Mutations in a minibinder against Cmr5

The target is the CRISPR type III-B/RAMP module-associated protein Cmr5 from Archaeoglobi, or possibly one domain of it.

Target sequence: MRMFDKFGKACELLKDIPIAKEEKEGEKKEGEVTKSFLRKVYELLYEAEGKEDYILSVGYMVARKKSRHSVEFYKRLKNIVNSLSGDWDKVREDLRGMLEQVIKIGYIRAELGEDVCKKP

Starting binder sequence: MSSEEEIKEEFEIAKEIIKILADDPDQEKFKIKILDKLYKKLKKQMRSTDSEEEKKYFVDKFEEFMIAIVEDQ

Every structure and outcome here is a computational prediction, and none has been measured.

What happens when the binder has leucine in place of Glu28, serine in place of Leu35 and histidine in place of Glu63? In the starting design, the first baseline, Glu28 pairs with target Lys66, and Leu35 rests on target Tyr60, Ala63 and Arg64. Glu63 hydrogen-bonds to target Tyr74 and pairs with target Lys78. The variant is predicted to bind far more weakly. No reliable pose emerges, and both the lost charges and the lost hydrophobic surface may contribute.

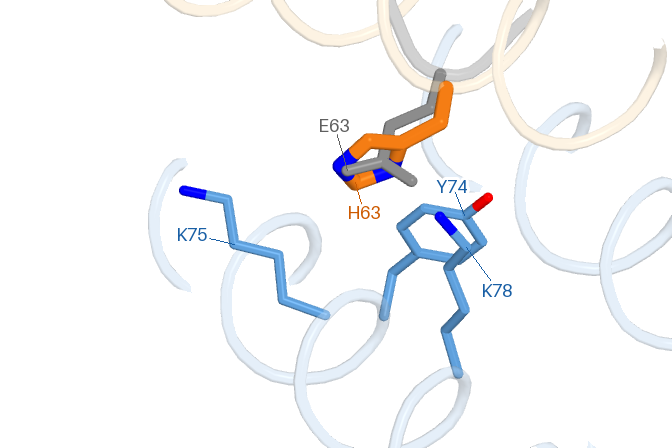
Histidine in place of Glu63 near target Tyr74, Lys75 and Lys78, with the old side chain gray, the new one orange and target residues blue. In every panel, a dashed line is a polar contact in that particular model; a bond that most other predictions lack is treated as absent in the text.

How does asparagine in place of Asp36 fare alongside methionine in place of Arg47? Asp36 hydrogen-bonds to target Tyr60 and pairs with target Arg64, while Arg47 forms salt bridges with target Glu49 and Asp53 and bonds to the backbone of target Glu47. The modelled interface deteriorates. Asn36 keeps its hydrogen bond and Met47 still touches target Glu49 and Asp53, but the salt bridges are gone, which suggests that charge pairing matters here.

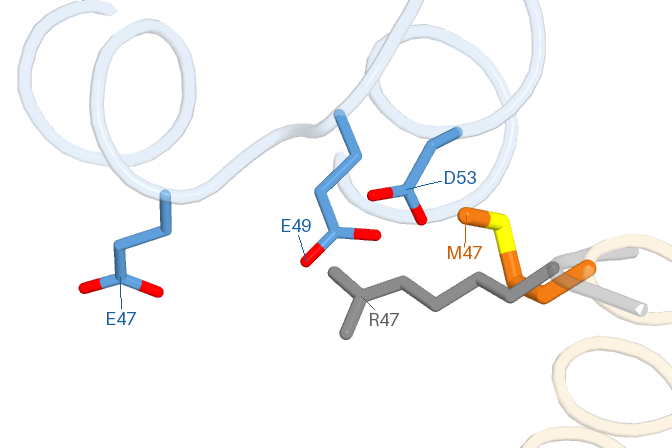
Methionine in place of Arg47, with target Glu47, Glu49 and Asp53.

What about glutamine in place of the binder's Glu52, arginine in place of Lys55 and asparagine in place of Asp60? Binder Glu52 sits near the like charge of the target's own Glu52, which Lys55 touches, and Asp60 pairs with target Lys78. The set is predicted to be harmless, and the baseline stays. Target Glu52 gains a hydrogen bond from Gln52 and a salt bridge from Arg55, perhaps offset by Asn60 offering target Lys78 only a hydrogen bond.

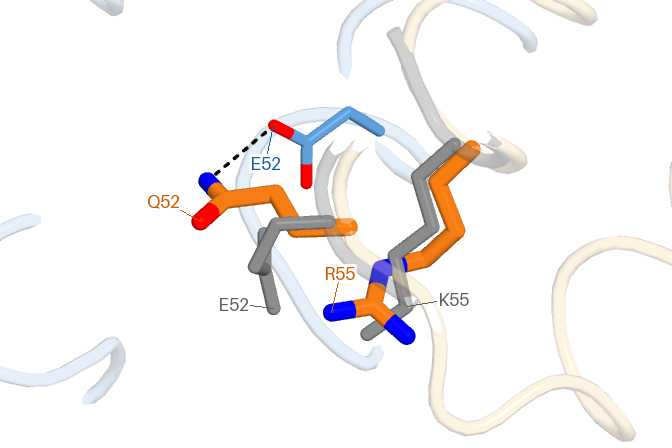
Arginine in place of Lys55 and glutamine in place of binder Glu52, beside target Glu52.

What follows from phenylalanine in place of Tyr39 and leucine in place of Phe62? Both original rings lie against target Leu56 and Tyr60. Tyr39 also hydrogen-bonds to target Ser57, and Phe62 covers target Gly59. The variant is expected to be a much weaker binder. It has no dependable pose, and this pair alone cannot separate the missing hydroxyl from the missing ring.

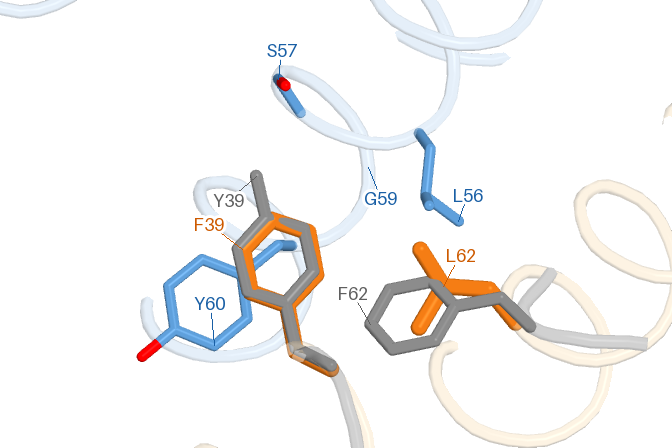
Phenylalanine in place of Tyr39 and leucine in place of Phe62, with target Leu56, Ser57, Gly59 and Tyr60.

How does the binder respond to alanine in place of Met46, isoleucine in place of Val59 and aspartate in place of Glu63? Met46 touches target Glu52, Asp53 and Leu56, Val59 meets target Glu52 and Ile55, and Glu63 reaches target Tyr74 and Lys78. The mutations are predicted to destabilize the complex severely. The binder cannot be placed with confidence, so shorter reach at 46 and 63 or crowding at 59 remain guesses.

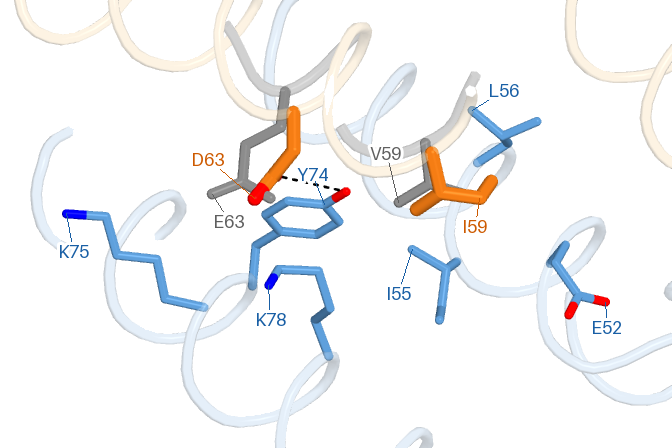
Isoleucine in place of Val59 and aspartate in place of Glu63, near target Glu52, Ile55, Tyr74 and Lys78.

What does phenylalanine in place of Tyr39 do together with asparagine in place of Asp72? Tyr39 sits on target Leu56, Ser57 and Tyr60, bonding to the serine, whereas Asp72 has no lasting target contact. The modelled interface improves, and this variant becomes the baseline. Phe39 keeps the same neighbours without the hydrogen bond. Binder Met66 trades target Gly59 for Val71, and binder Ile69 and Gln73 now touch target Lys66. Neither mutation can be credited alone, but the hydroxyl looks dispensable, which points to leucine at 62 as the likelier problem in the earlier pair.

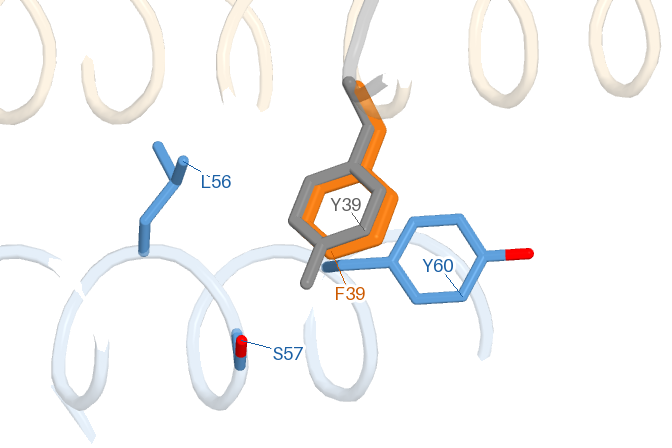
Phenylalanine in place of Tyr39, with target Leu56, Ser57 and Tyr60.

What comes of alanine in place of Leu35, glutamate in place of Asp36 and aspartate in place of binder Glu52? Leu35 and Asp36 both engage target Tyr60 and Arg64, and binder Glu52 lies near target Glu52. Predicted binding is about the same, so the baseline holds. Ala35 only grazes target Tyr60, Glu36 leans on it, and Asp52 has no regular partner. Reduced repulsion and a new contact between binder Phe62 and target Ala63 may balance the losses.

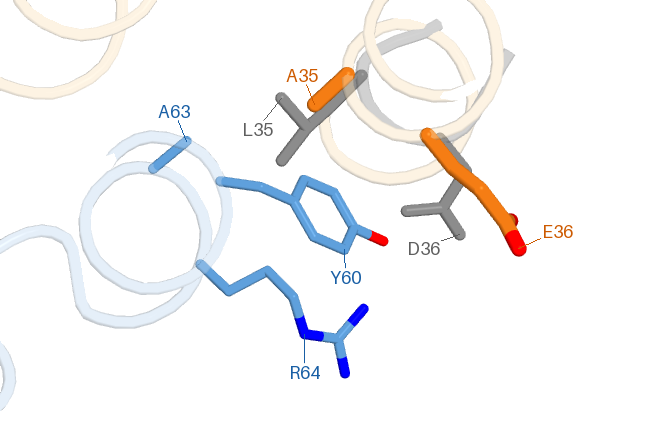
Alanine in place of Leu35 and glutamate in place of Asp36, with target Tyr60, Ala63 and Arg64.

And arginine in place of Lys56 with glutamate in place of Val70? On the binder's third helix, Lys56 pairs with target Glu52, and Val70 nestles against target Lys66 and Val71. This variant is predicted to bind more weakly. Arg56 merely brushes target Glu52 and Asn82, as Glu70 does target Arg68 and Val71, and binder Met66, Ile69 and Gln73 lose contacts nearby. A charge may be a poor fit for the nonpolar surface that valine covers, though the lost salt bridge could also matter.

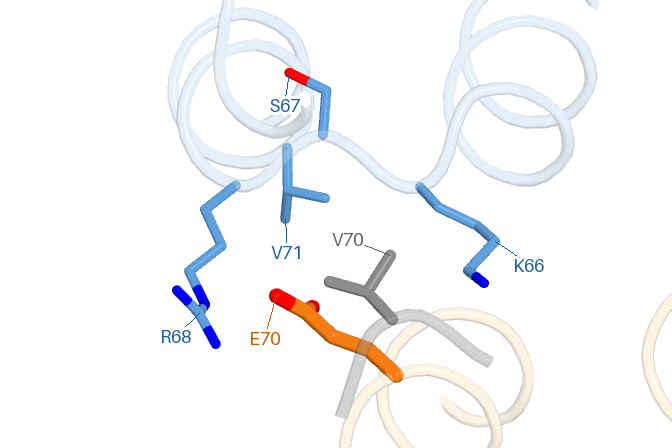
Glutamate in place of Val70, with target Lys66, Ser67, Arg68 and Val71.

What is the effect of phenylalanine in place of Leu35 and methionine in place of Phe58? Leu35 contacts target Tyr60, Ala63 and Arg64, while Phe58 just skims target Leu56. The modelled interface deteriorates sharply. Phe35 retains the same partners and Met58 has no stable target contact, so the contacts explain little. The new ring might fit awkwardly, or Phe58 might support the binder's own fold.

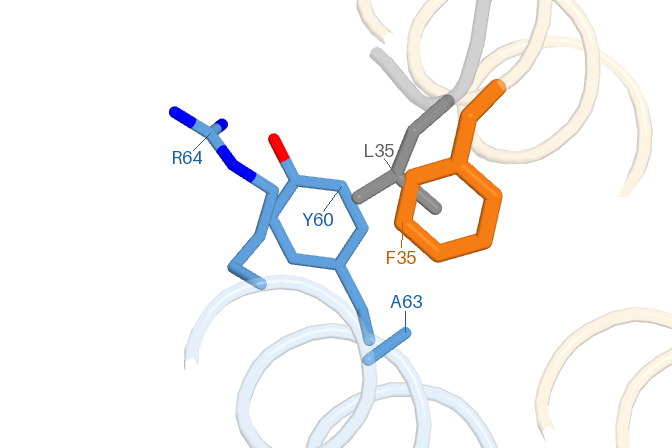
Phenylalanine in place of Leu35, with target Tyr60, Ala63 and Arg64.

What if the binder carries glutamine in place of Lys43, isoleucine in place of Met46 and tyrosine in place of Ile69? Lys43 pairs with target Asp53, touches target Leu56 and bonds to target Ser57. Met46 lies on target Glu52, Asp53 and Leu56, and Ile69 on target Lys66. The variant is predicted to bind more tightly and becomes the baseline. Gln43 hydrogen-bonds to target Asp53, Ile46 keeps methionine's partners, and Tyr69 meets target Ala63. Binder Asp60 gains a salt bridge to target Lys78, while binder Asp36 loses its bridge to target Arg64. The less flexible isoleucine or the broader tyrosine may pack better, but their effects cannot be separated.

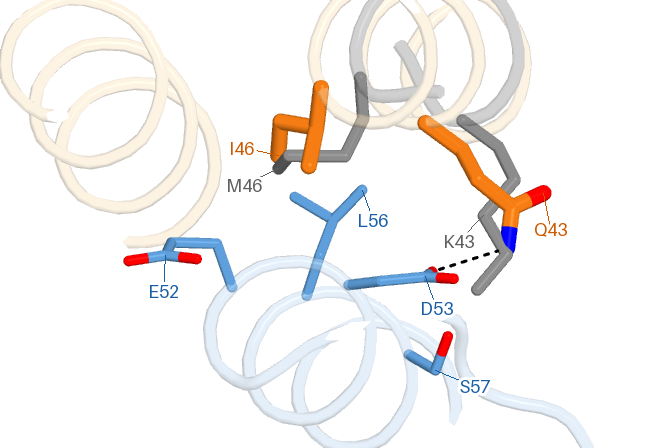
Glutamine in place of Lys43 and isoleucine in place of Met46, with target Glu52, Asp53, Leu56 and Ser57.

How do threonine in place of Ser2, aspartate in place of Glu28 and alanine in place of Leu42 turn out? Ser2 has no regular target partner, Glu28 pairs with target Lys66, and Leu42 touches target Leu56. The mutations are predicted to be harmless but are not kept. Asp28 scarcely reaches the lysine, while Ala42 still meets target Leu56, joined by binder Gln43, which may compensate for the smaller side chain.

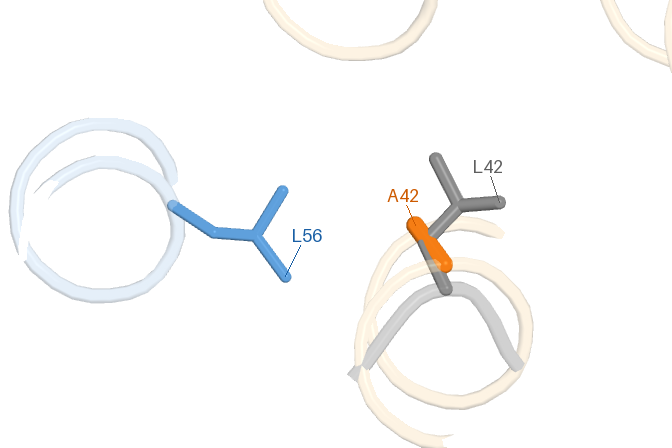
Alanine in place of Leu42, beside target Leu56.

What happens with alanine in place of Glu9 and serine in place of Gln73? Glu9, in the first helix, makes no sustained target contact, and the terminal Gln73 touches target Lys66. The modelled interface is essentially unchanged, and the baseline stays. Ala9 remains uninvolved and Ser73 preserves the lysine contact, probably explaining the tolerance.

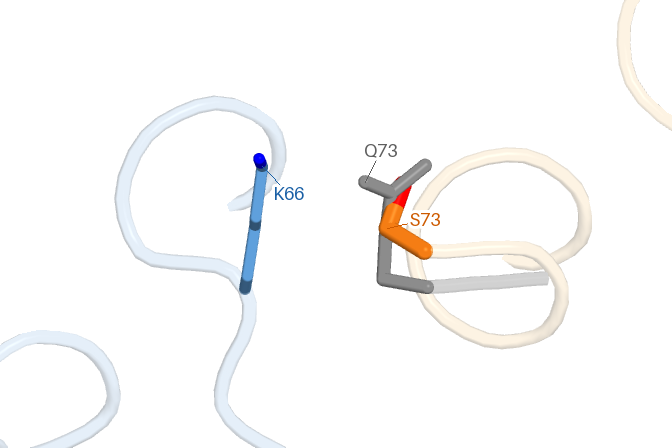
Serine in place of Gln73, beside target Lys66.

What about histidine in place of Arg47, leucine in place of Phe62 and leucine in place of Glu63? Arg47 pairs with target Glu49 and Asp53, Phe62 covers target Leu56, Gly59 and Tyr60, and Glu63 engages target Tyr74 and Lys78. The combination is predicted to be very harmful. No trustworthy pose remains, plausibly because aromatic packing and salt bridges are removed together.

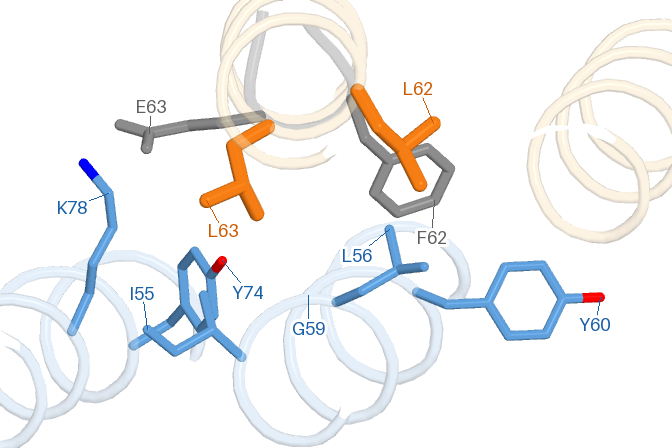
Leucine in place of both Phe62 and Glu63, near target Leu56, Gly59, Tyr60, Tyr74 and Lys78.

How does glutamate in place of Ile32 combine with serine in place of Gln73? Ile32 lightly touches target Arg64, and Gln73 rests on target Lys66. The variant is expected to bind about as well as the baseline, which it does not replace. Both contacts persist. Target Arg64 regains its salt bridge with binder Asp36 but loses touch with binder Leu35, possibly an even trade.

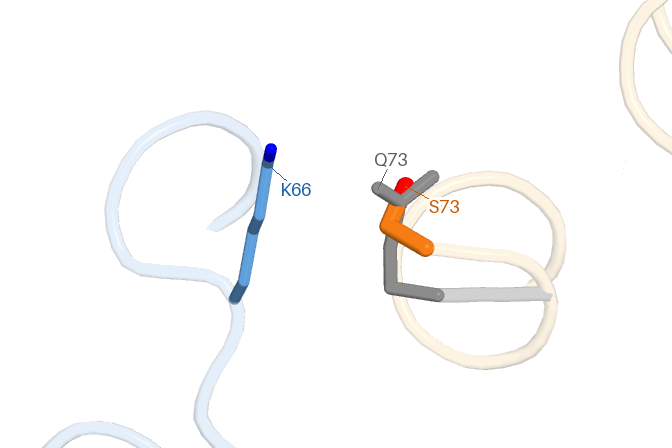
Serine in place of Gln73, shown with target Lys66.

What do lysine in place of Pro25 and serine in place of Lys37 do? Neither Pro25, in a loop, nor Lys37, in the second helix, consistently touches the target. The pair is predicted to be harmless and is not carried forward. The new residues also stay out of the interface, the likely reason so little changes.

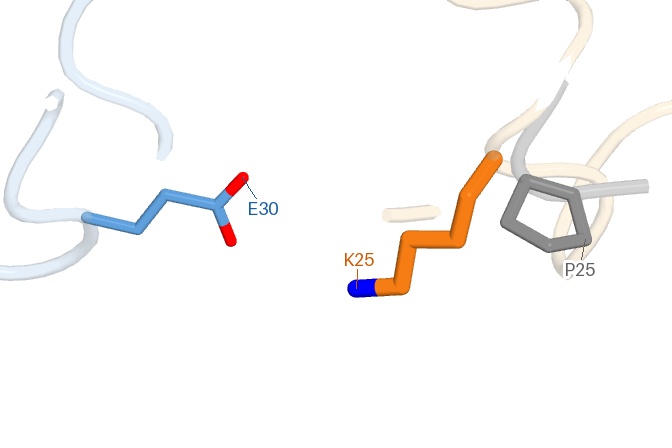
Lysine in place of Pro25, with target Glu30.

What results from combining glutamate in place of Ile32, alanine in place of Leu42 and serine in place of Gln73? Ile32 grazes target Arg64, Leu42 meets target Leu56, and Gln73 meets target Lys66. Predicted binding hardly moves, and the baseline holds. The replacements keep those contacts, while binder Asp36 pairs with target Arg64 and binder Gln43 reaches target Leu56. These positions appear permissive even in combination.

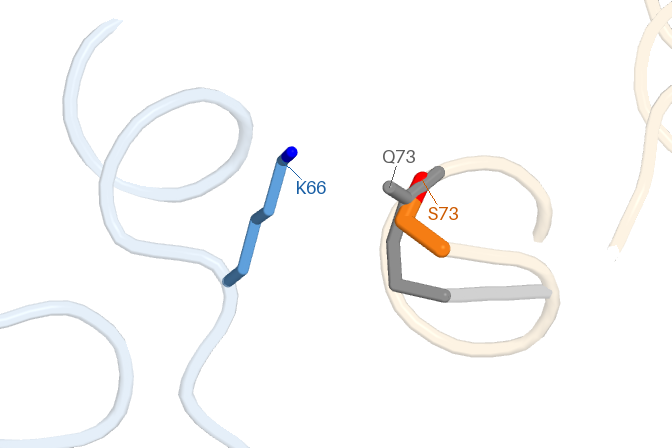
Serine in place of Gln73, next to target Lys66.

How do valine in place of Phe39 and isoleucine in place of Leu42 fare? Phe39 spans target Leu56, Ser57 and Tyr60, and Leu42 adjoins target Leu56. The mutations are predicted to destabilize the complex. Ile42 keeps its contact, but Val39 reaches only target Tyr60. Binder Glu63 also loses its hydrogen bond to target Tyr74, and binder Met66 leaves target Gly59. Since position 42 tolerates alanine, the lost ring is the likelier cause.

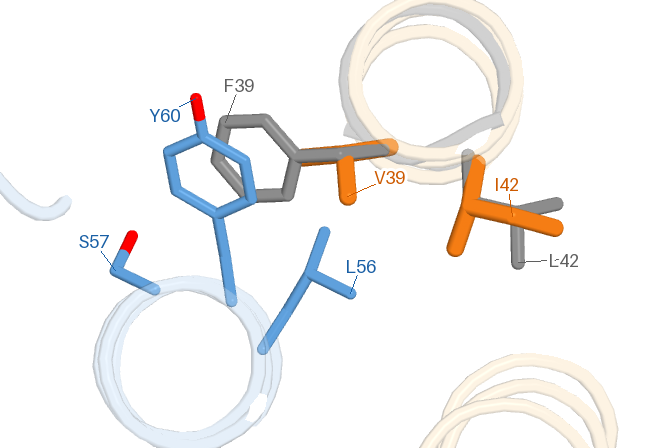
Valine in place of Phe39 and isoleucine in place of Leu42, with target Leu56, Ser57 and Tyr60.

What happens with aspartate in place of Glu28, leucine in place of Arg47 and methionine in place of Lys55? Glu28 pairs with target Lys66, Arg47 with target Glu49 and Asp53, and Lys55 touches target Glu52. The variant is expected to be a far weaker binder. Its pose is too uncertain to read, but aspartate at 28 is tolerated in an earlier variant, so suspicion falls on removing positive charge opposite the target's acidic patch.

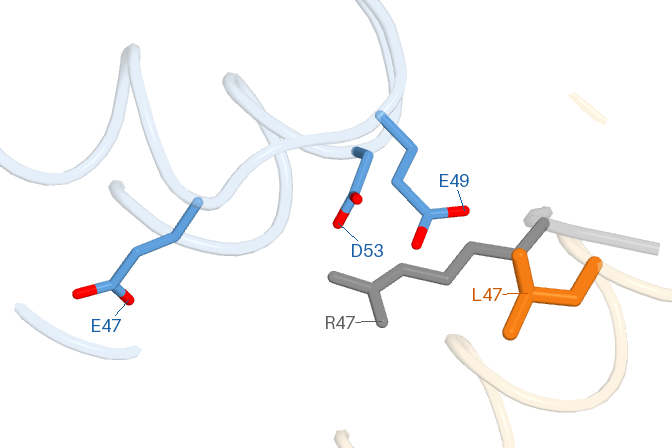
Leucine in place of Arg47, overlaid on the baseline's pose, with target Glu47, Glu49 and Asp53.

The best design overall has phenylalanine in place of Tyr39, glutamine in place of Lys43, isoleucine in place of Met46, tyrosine in place of Ile69 and asparagine in place of Asp72. It is predicted to bind much more tightly than the starting design, with a confidently modelled interface.

Final binder sequence: MSSEEEIKEEFEIAKEIIKILADDPDQEKFKIKILDKLFKKLQKQIRSTDSEEEKKYFVDKFEEFMIAYVENQ

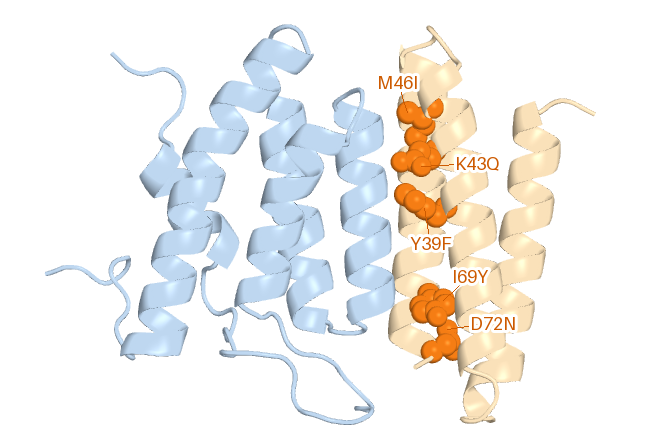
The whole final complex, with the target pale blue, the binder pale orange and side chains that differ from the start as orange spheres.

What does this target want from a binder? The predictions favor a hydrophobic centre, built from the binder's second and third helices, over target Leu56, Gly59, Tyr60 and Ala63. They favor aromatic rings at binder positions 39 and 62, flanked by nonpolar side chains such as Ile46, Val59, Met66 and Val70. Binder Gln43 and Tyr69 suit this arrangement, although their individual contributions are unknown. Around the centre they favor complementary charge: binder Arg47 against target Glu49 and Asp53, and binder Glu63 against target Lys78, with a hydrogen bond to target Tyr74.

Binder positions 32, 42 and 73 appear to leave room for variation. The predictions argue against aliphatic replacements for the rings at 39 and 62, replacing Arg47 or Glu63, putting an acid at 70, and combining a ring at 35 with loss of the ring at 58. Each warning comes from mutations made in groups, so blame on any single position is an inference.